A tryptophan on a strand of the divalent-cation tolerance protein CutA marks one edge of this binding site, alongside tyrosines, acidic loop residues and a glutamate-rich helical surface. Our binder is a 90-residue minibinder. All structures and binding effects here are computed, not measured.

Target sequence: MNDFNHVLIMVTAADNEEARLIAKVLLEQKKAACVSIMDGMNSSYWWKGGIENATESLLMVKTQAGLLGVVVETVREIHSYDNPEIIALPVIGGSEAYFEWLDESLEAKADEPAAP

Starting binder: SEEERIAEEMERRVMEMALELDSERATEVARILKRARRAGVEAGIRVLEEAIREAEDPEILETLELALEIYRRYRRTGYVSKRMRRAQRQ

Predicted complex (target, then binder):
């Protein structure tokens, strides 16, 4: 059995606007505690027998391991690509205070102030 | 090219309009747009026309109408965007 409580989910989006839409949905629906977006990523990939290049955006989604399934499902429902890149990595450790904040953020009611 | 730049800008505008909605309505728009993209240009126009006929929310309607304008431009110019290409099954 895996022995980790948190995951980092990497999602590639077509551009900043799509990345922001995905982040908005995941955060507002309490499926992620934090989403970081990096623009200007140069991707090279196989497509229909050739190598193509594109400028894309990367989302780094930080959430609880138990929410991986619902994050994947949600992203697939709204992502413009037919088969979007969604890859999860286990968080094997880090700052205890950060993880406490992460967990509290996902348990907080909508009207509570953001944690520290 | 100029045609590529214009198409990408128009698609970004549609996404920006979706961002102005709450997450429930933004998700609904995103699902419709995905369906249209997967269908391709000709069938996608029909998907969008049907969705526009069924829309009850004026902000969703406005967003879908812009998307339909984009698809009609795709049909006229022959250009397809990165999103359109990546929406098709391989």
């Amino acid at each position: 059995m895996n022995d980790f409580n948190h995951v980092l989910i990497m999602v590639t989006a077509a551009d900043n606007e799509e990345a922001r839409l995905i982040a908005k949905v995941l955060l507002e629906q309490k499926k992620a505690a934090c989403v970081s977006i990096m623009d200007g990523m140069n991707s090279s990939y196989w497509w229909k027998g050739g190598i193509e290049n594109a400028t894309e955006s990367l989302l780094m989604v930080k959430t609880q391991a138990g929410l991986l399934g619902v994050v994947v499902e949600t992203v697939r429902e709204i992502h413009s690509y037919d088969n979007p890149e969604i890859i999860a990595l286990p968080v094997i450790g880090g700052s205890e205070a950060y993880f406490e904040w992460l967990d509290e953020s996902l348990e907080a009611k909508a009207d509570e102030p953001a944690a520290p | 090219s100029e045609e590529e730049r214009i198409a990408e800008e128009m698609e970004r505008r549609v996404m920006e309009m979706a961002l102005e909605l709450d997450s429930e309505r933004a998700t609904e728009v995103a699902r419709i747009l995905k369906r249209a993209r997967r269908a391709g240009v000709e069938a996608g126009i029909r998907v969008l026309e049907e969705a526009i006929r069924e829309a009850e929310d004026p902000e969703i309607l406005e967003t879908l109408e812009l998307a339909l304008e984009i698809y009609r431009r795709y049909r006229r110019t022959g250009y397809v965007s990165k999103r359109m290409r990546r929406a098709q099954r391989q």

The binder's first two helices lie against the target's helices, while its C-terminal loop, or tail, reaches toward target Tyr45, Trp47 and Tyr81. Each step mutates the best design so far, and only improvements are carried forward.

## Step 1: R73Y

If R73Y is made, binding is predicted to be better, so the mutation is kept. Neither side chain at this helix 4 position steadily touches the target. Binder Arg86 gains a hydrogen bond to target Tyr45, but no direct contact explains the improvement.

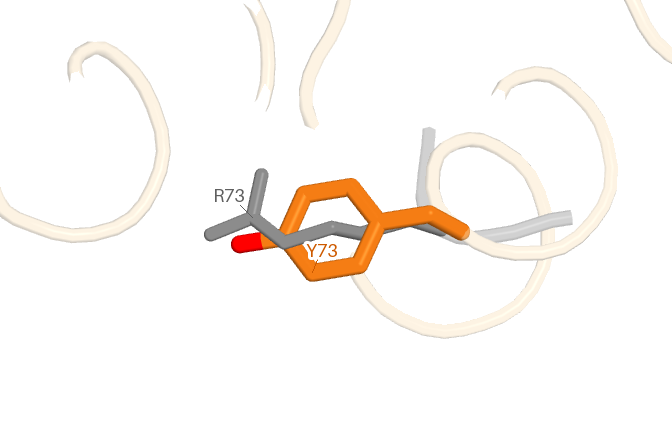
R73Y, with no target residue near enough to draw; close-ups show old side chains gray, new ones orange and target residues blue. Here and below, any dashes link polar atoms that lie close in one sampled model; only those that persist from model to model count as bonds in the text.

## Step 2: R12Q+D22L+R83N

Under R12Q+D22L+R83N, interaction is predicted to be strongly disfavoured. Previously, helix 1 Arg12 lay against target Glu17, loop residue Asp22 grazed the surface, and tail Arg83 formed a salt bridge with target Asp15. Losing positive charge near these acids may hurt, but the variant cannot be placed reliably, so its contacts are unknown.

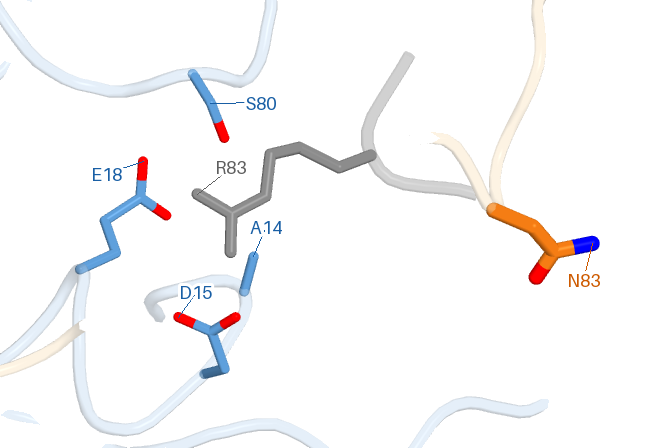
R83N, overlaid on the earlier pose, near target Ala14, Asp15, Glu18 and Ser80.

## Step 3: E4R+M17R+R31K

For E4R+M17R+R31K, the predicted verdict is beneficial, and all three are kept. The new helix 1 arginines make no lasting contact, while helix 2 Lys31 still touches target Glu77 but loses arginine's salt bridge. Binder Arg12 and Arg85 gain bridges to target Glu17 and Glu52, respectively. Extra positive charge may suit this acidic surface.

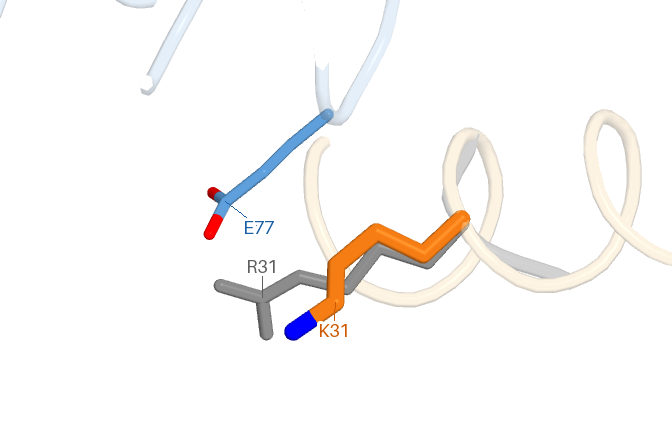
R31K beside target Glu77.

## Step 4: E9R+K82R+A87L

With E9R+K82R+A87L installed, we expect an inferior binder. Position 9 in helix 1 stays out of contact. In the tail, Arg82 keeps lysine's hydrogen bond to the backbone of target Ala14 but not Thr55. Leu87 settles against target Tyr81 and Asp82, while binder Arg86 loses its backbone hydrogen bond with Asp82. The added packing may not repay these losses.

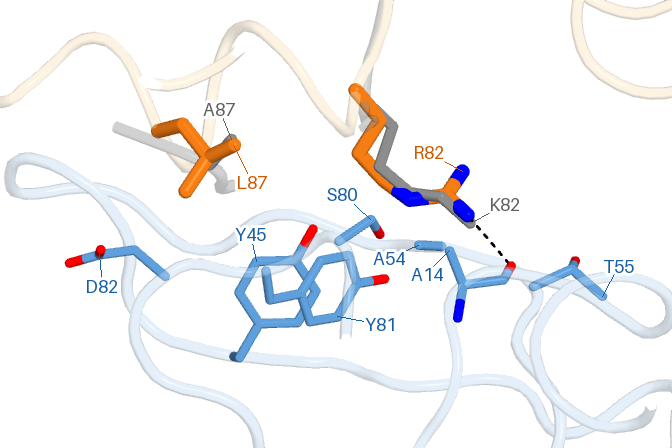
K82R and A87L near target Ala14, Thr55, Tyr81 and Asp82.

## Step 5: E16W+A30L+R86E

If E16W+A30L+R86E is made, predicted binding is poorer. Helix 1 Trp16 trades a salt bridge with target Arg20 for a hydrogen bond to Glu17, and helix 2 Leu30 adds contact with target Leu21. Tail Glu86 loses arginine's packing against target Tyr45 and Trp47 and its bridge to Glu56. Reversing the charge near that acid is a plausible cost.

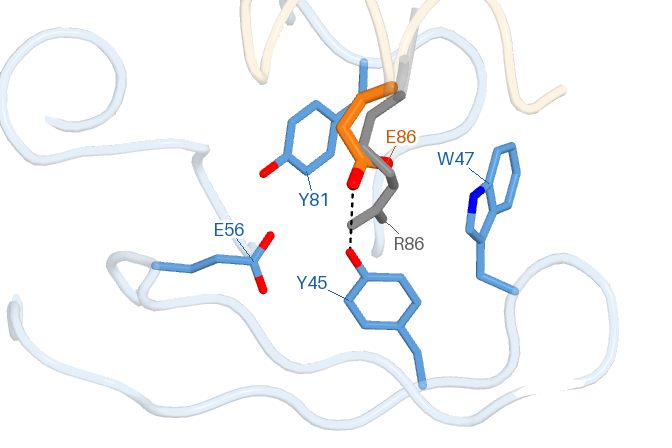
R86E near target Tyr45, Trp47, Glu56 and Tyr81.

## Step 6: R17M+R38K+R86A

Under R17M+R38K+R86A, the modelled interaction is disfavoured. Binder position 17 remains off the interface, and helix 2 Lys38 preserves the salt bridge to target Asp82. Suspicion falls on tail Ala86, which retains only target Tyr81 among arginine's partners, though binder Arg12 and Arg85 also lose their bridges.

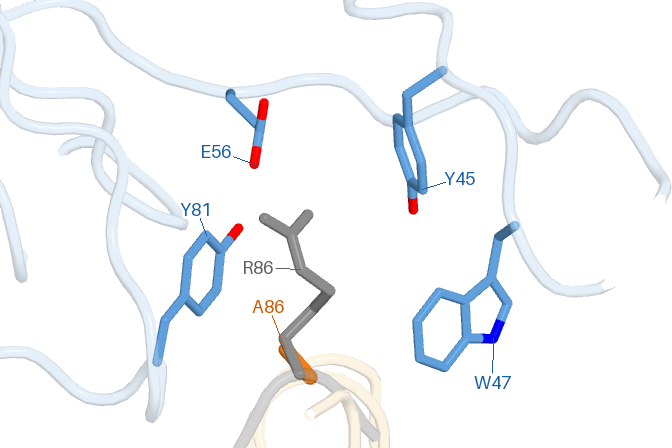
R86A near target Tyr45, Trp47, Glu56 and Tyr81.

## Step 7: M84Q+A87L+Q88R

The computed verdict on M84Q+A87L+Q88R is detrimental. Among these tail positions, 84 and 88 make little or no contact before or after. Leu87 now rests on target Tyr81, but binder Arg86 loses target Trp47 and its backbone bond to Asp82. Bulk at 87 may unsettle its neighbour.

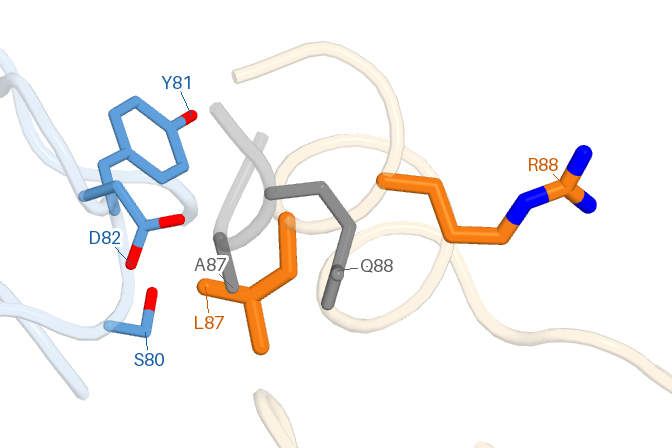
A87L and Q88R with target Ser80, Tyr81 and Asp82.

## Step 8: R37Y+R38N+Q90I

With R37Y+R38N+Q90I installed, the binder is predicted to be far inferior. In helix 2, Tyr37 only grazes target Ser80, where arginine packed, and neutral Asn38 cannot form the salt bridge to target Asp82. Terminal Ile90 largely gives up glutamine's contact with target Trp47 and Lys48. These losses come together, so we cannot apportion blame.

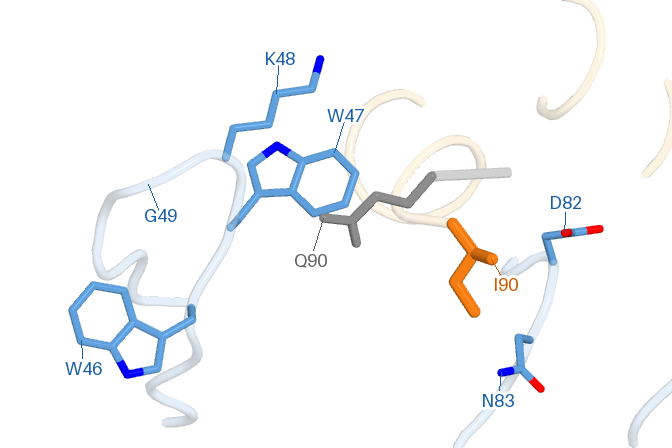
Q90I near target Trp47, Lys48 and Asn83.

## Step 9: E16D+R83N+R86L

If E16D+R83N+R86L is made, binding is expected to be poorer. The binder's shorter Asp16 loses the bridge to target Arg20 yet stays near like-charged Glu17. In the tail, Asn83 offers target Asp15 a hydrogen bond in place of a salt bridge, and Leu86 keeps only target Tyr81. Each mutation removes a charge pair.

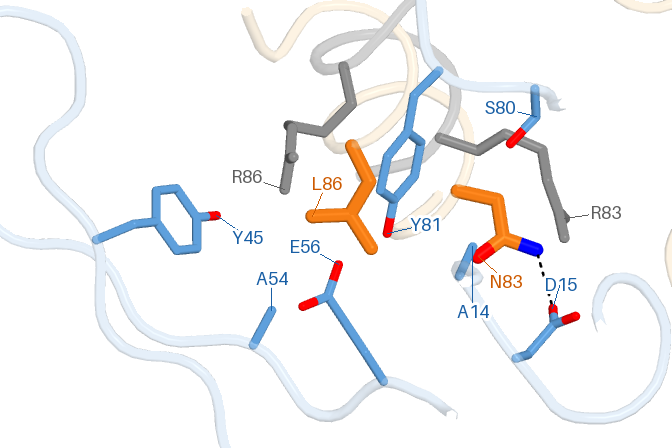
R86L and R83N near target Asp15, Tyr45, Glu56 and Tyr81.

## Step 10: R86A

Under R86A alone, interaction is predicted to be disfavoured. Alanine still touches target Tyr81 but loses Tyr45, Trp47, Glu56 and Asp82, and binder Arg89 meeting Trp47 does not compensate. This isolates the value of tail Arg86, probably because its long, flat-ended, positive side chain can lie against aromatic rings while pairing with an acid.

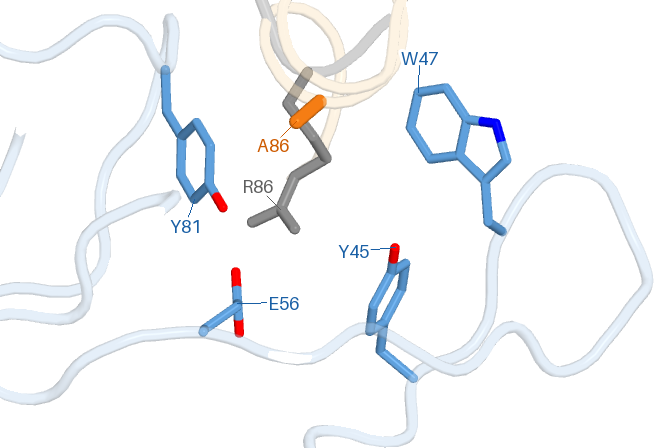
R86A beside target Tyr45, Trp47, Glu56 and Tyr81.

## Step 11: R83A

For R83A, the predicted verdict is detrimental. Alanine loses the salt bridge to target Asp15 and scarcely reaches Ser80. Binder Arg85 and Arg86 shed contacts too, suggesting that the side chain at 83 helps position the tail.

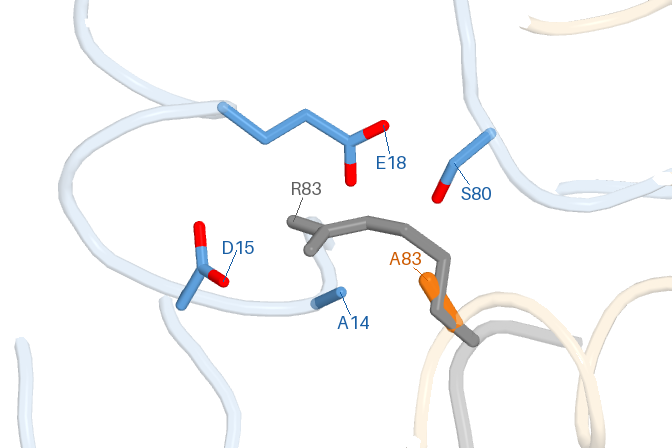
R83A near target Ala14, Asp15, Glu18 and Ser80.

## Step 12: R37T+A87Y+Q90L

With R37T+A87Y+Q90L installed, we expect a markedly inferior binder. Helix 2 Thr37 hardly reaches target Ser80, tail Tyr87 finds no firm packing despite its size, and Leu90 lets go of target Trp47 and Lys48. Binder Arg86 gains a bridge to target Glu85 but loses Trp47 and its Asp82 backbone bond, suggesting a displaced tail.

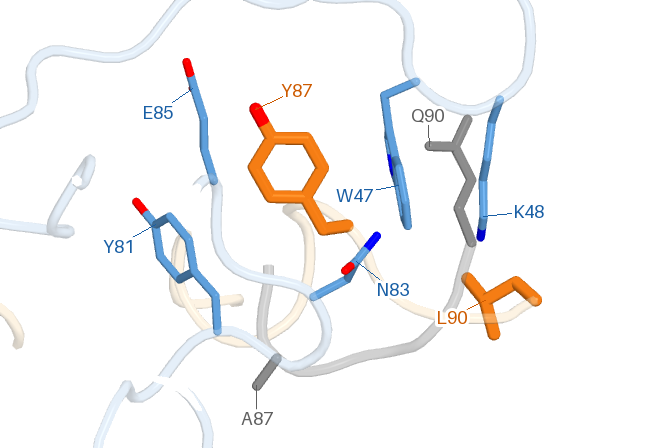
A87Y and Q90L, with the old binder overlaid on the new pose, near target Trp47, Lys48, Tyr81 and Glu85.

## Step 13: R12K+M15H+K82L

If R12K+M15H+K82L is made, modelled binding is poorer. In helix 1, Lys12 touches target Glu17 without the former salt bridge, and the more polar His15 loses methionine's contact with target Leu21. Tail Leu82 meets target Ala54, but its side chain cannot donate lysine's hydrogen bonds to the target backbone. Any of these could contribute.

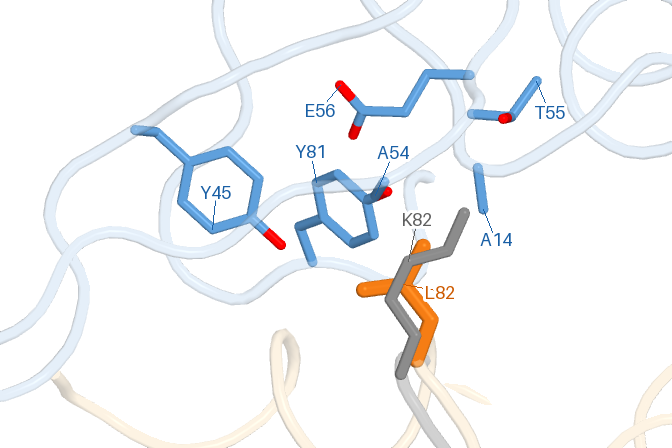
K82L near target Ala14, Ala54 and Thr55.

## Step 14: I70A+V80E+R83Y

Under I70A+V80E+R83Y, interaction is predicted to be favoured, and all three are kept. Positions 70 in helix 4 and 80 in the tail make no lasting contact either way. Binder Tyr83 replaces the salt bridge to target Asp15 with a hydrogen bond and lies against Ala14, Asp15 and Ser80. This broader fit may outweigh losses elsewhere, including binder Arg12's bridge, although tyrosine's contribution is not isolated.

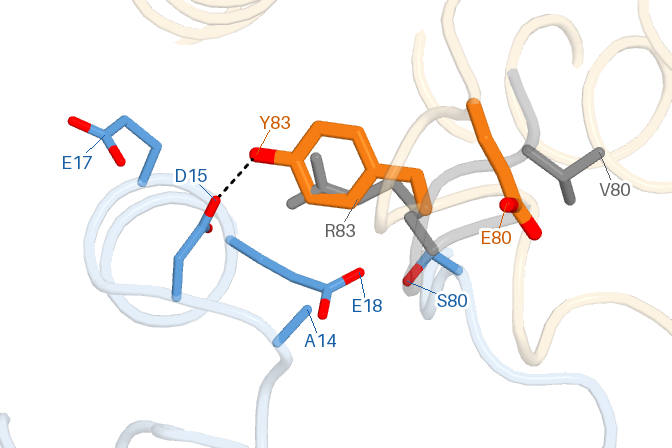
R83Y and V80E with target Ala14, Asp15, Glu18 and Ser80.

## Step 15: L21Y+R86L+A87N

The computed verdict on L21Y+R86L+A87N is detrimental. Binder loop residue 21 keeps its hydrogen bond to target Lys24, which uses the binder's backbone. Tail Asn87 adds packing and hydrogen bonds at target Asp82, but Leu86 forfeits target Tyr45, Trp47 and Glu56. The new contacts apparently cannot replace arginine's.

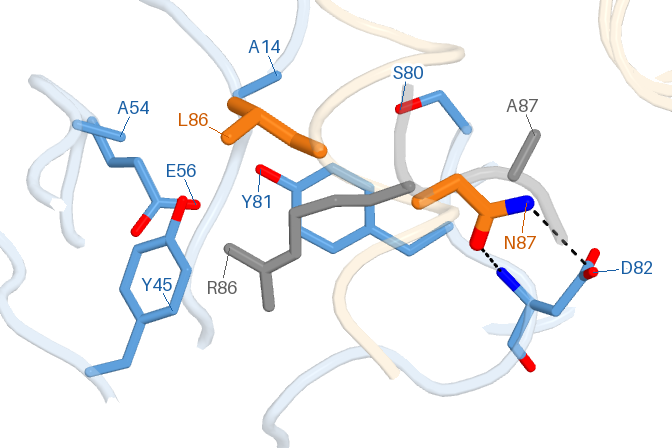
R86L and A87N near target Tyr45, Glu56, Tyr81 and Asp82.

## Step 16: A18L+R38I+A87E

With A18L+R38I+A87E installed, the binder is predicted to be inferior. Helix 1 Leu18 and tail Glu87 reach further than the alanines, meeting target Leu21 and Trp47, respectively. However, helix 2 Ile38 loses the bridge to target Asp82, and binder Glu16 loses its bridge to target Arg20. These charge pairs may matter more than the extra packing.

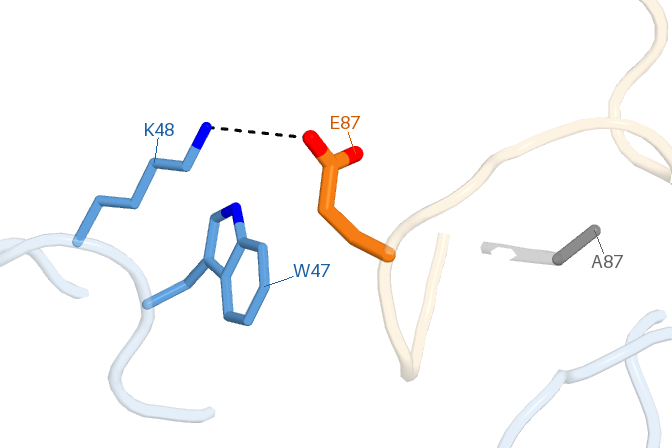
A87E, with the old binder overlaid on the new pose, near target Trp47 and Lys48.

## Step 17: E16Y+D22P+Y83W

If E16Y+D22P+Y83W is made, binding is expected to be much poorer. Helix 1 Tyr16 hydrogen-bonds to target Glu17 but sacrifices the Arg20 bridge. Binder Pro22 remains peripheral, though it may constrain its loop. Tail Trp83 holds none of tyrosine's contacts, perhaps because the larger ring fits badly and lacks the hydroxyl.

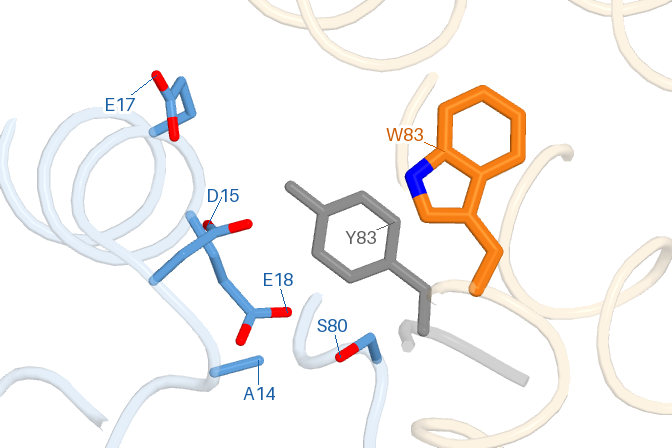
Y83W near target Ala14, Asp15, Glu18 and Ser80.

## Step 18: A51E+Y83R+R86Q

Under A51E+Y83R+R86Q, the modelled interaction is strongly disfavoured. Position 51 in helix 3 stays off the interface. Tail Arg83 restores the bridge to target Asp15 but gives up tyrosine's wider packing. Binder Gln86 hydrogen-bonds to target Tyr45 and touches Tyr81, yet loses Trp47, Glu56 and Asp82. Weakening both tail positions may explain the large drop.

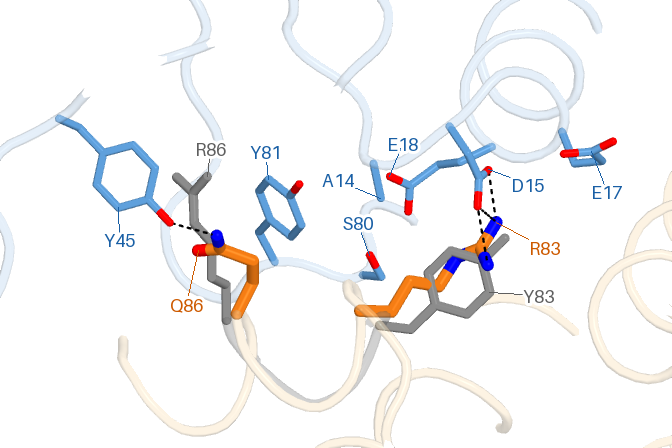
R86Q and Y83R near target Asp15, Tyr45, Ser80 and Tyr81.

## What CutA wants from a binder

The best design overall comes from step 14. It carries E4R+M17R+R31K+I70A+R73Y+V80E+R83Y and is predicted to bind far better than the start, with a confidently modelled interface. Most of these mutations lie off the interface, so contacts explain the gain only in part.

Final binder: SEERRIAEEMERRVMERALELDSERATEVAKILKRARRAGVEAGIRVLEEAIREAEDPEILETLELALEAYRYYRRTGYESKYMRRAQRQ

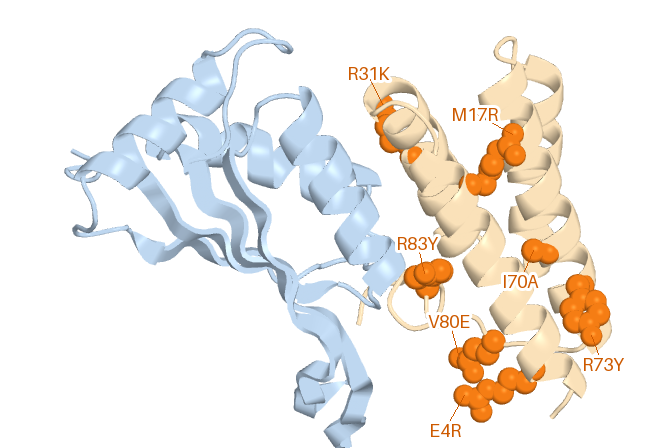
The final complex, with the target pale blue, the binder pale orange and side chains changed from the start as orange spheres.

In the binder's tail, the predictions most clearly favour arginine at 86, among target Tyr45, Trp47, Tyr81 and Glu56. Position 83 should engage target Asp15 and Ser80: arginine serves, and tyrosine appears in the best design. Combined mutations give more tentative support to Lys82, a small Ala87 and a polar Gln90.

Along the binder's helices, with the same caution, the predictions favour Met15 against target Leu21, Arg37 against target Ser80, and complementary charges: Arg12 near target Glu17, Glu16 with target Arg20, and Arg38 with target Asp82. They argue against replacing Arg86, putting alanine or tryptophan at 83, enlarging 87, or giving up the salt bridges at 16 and 38 for extra packing.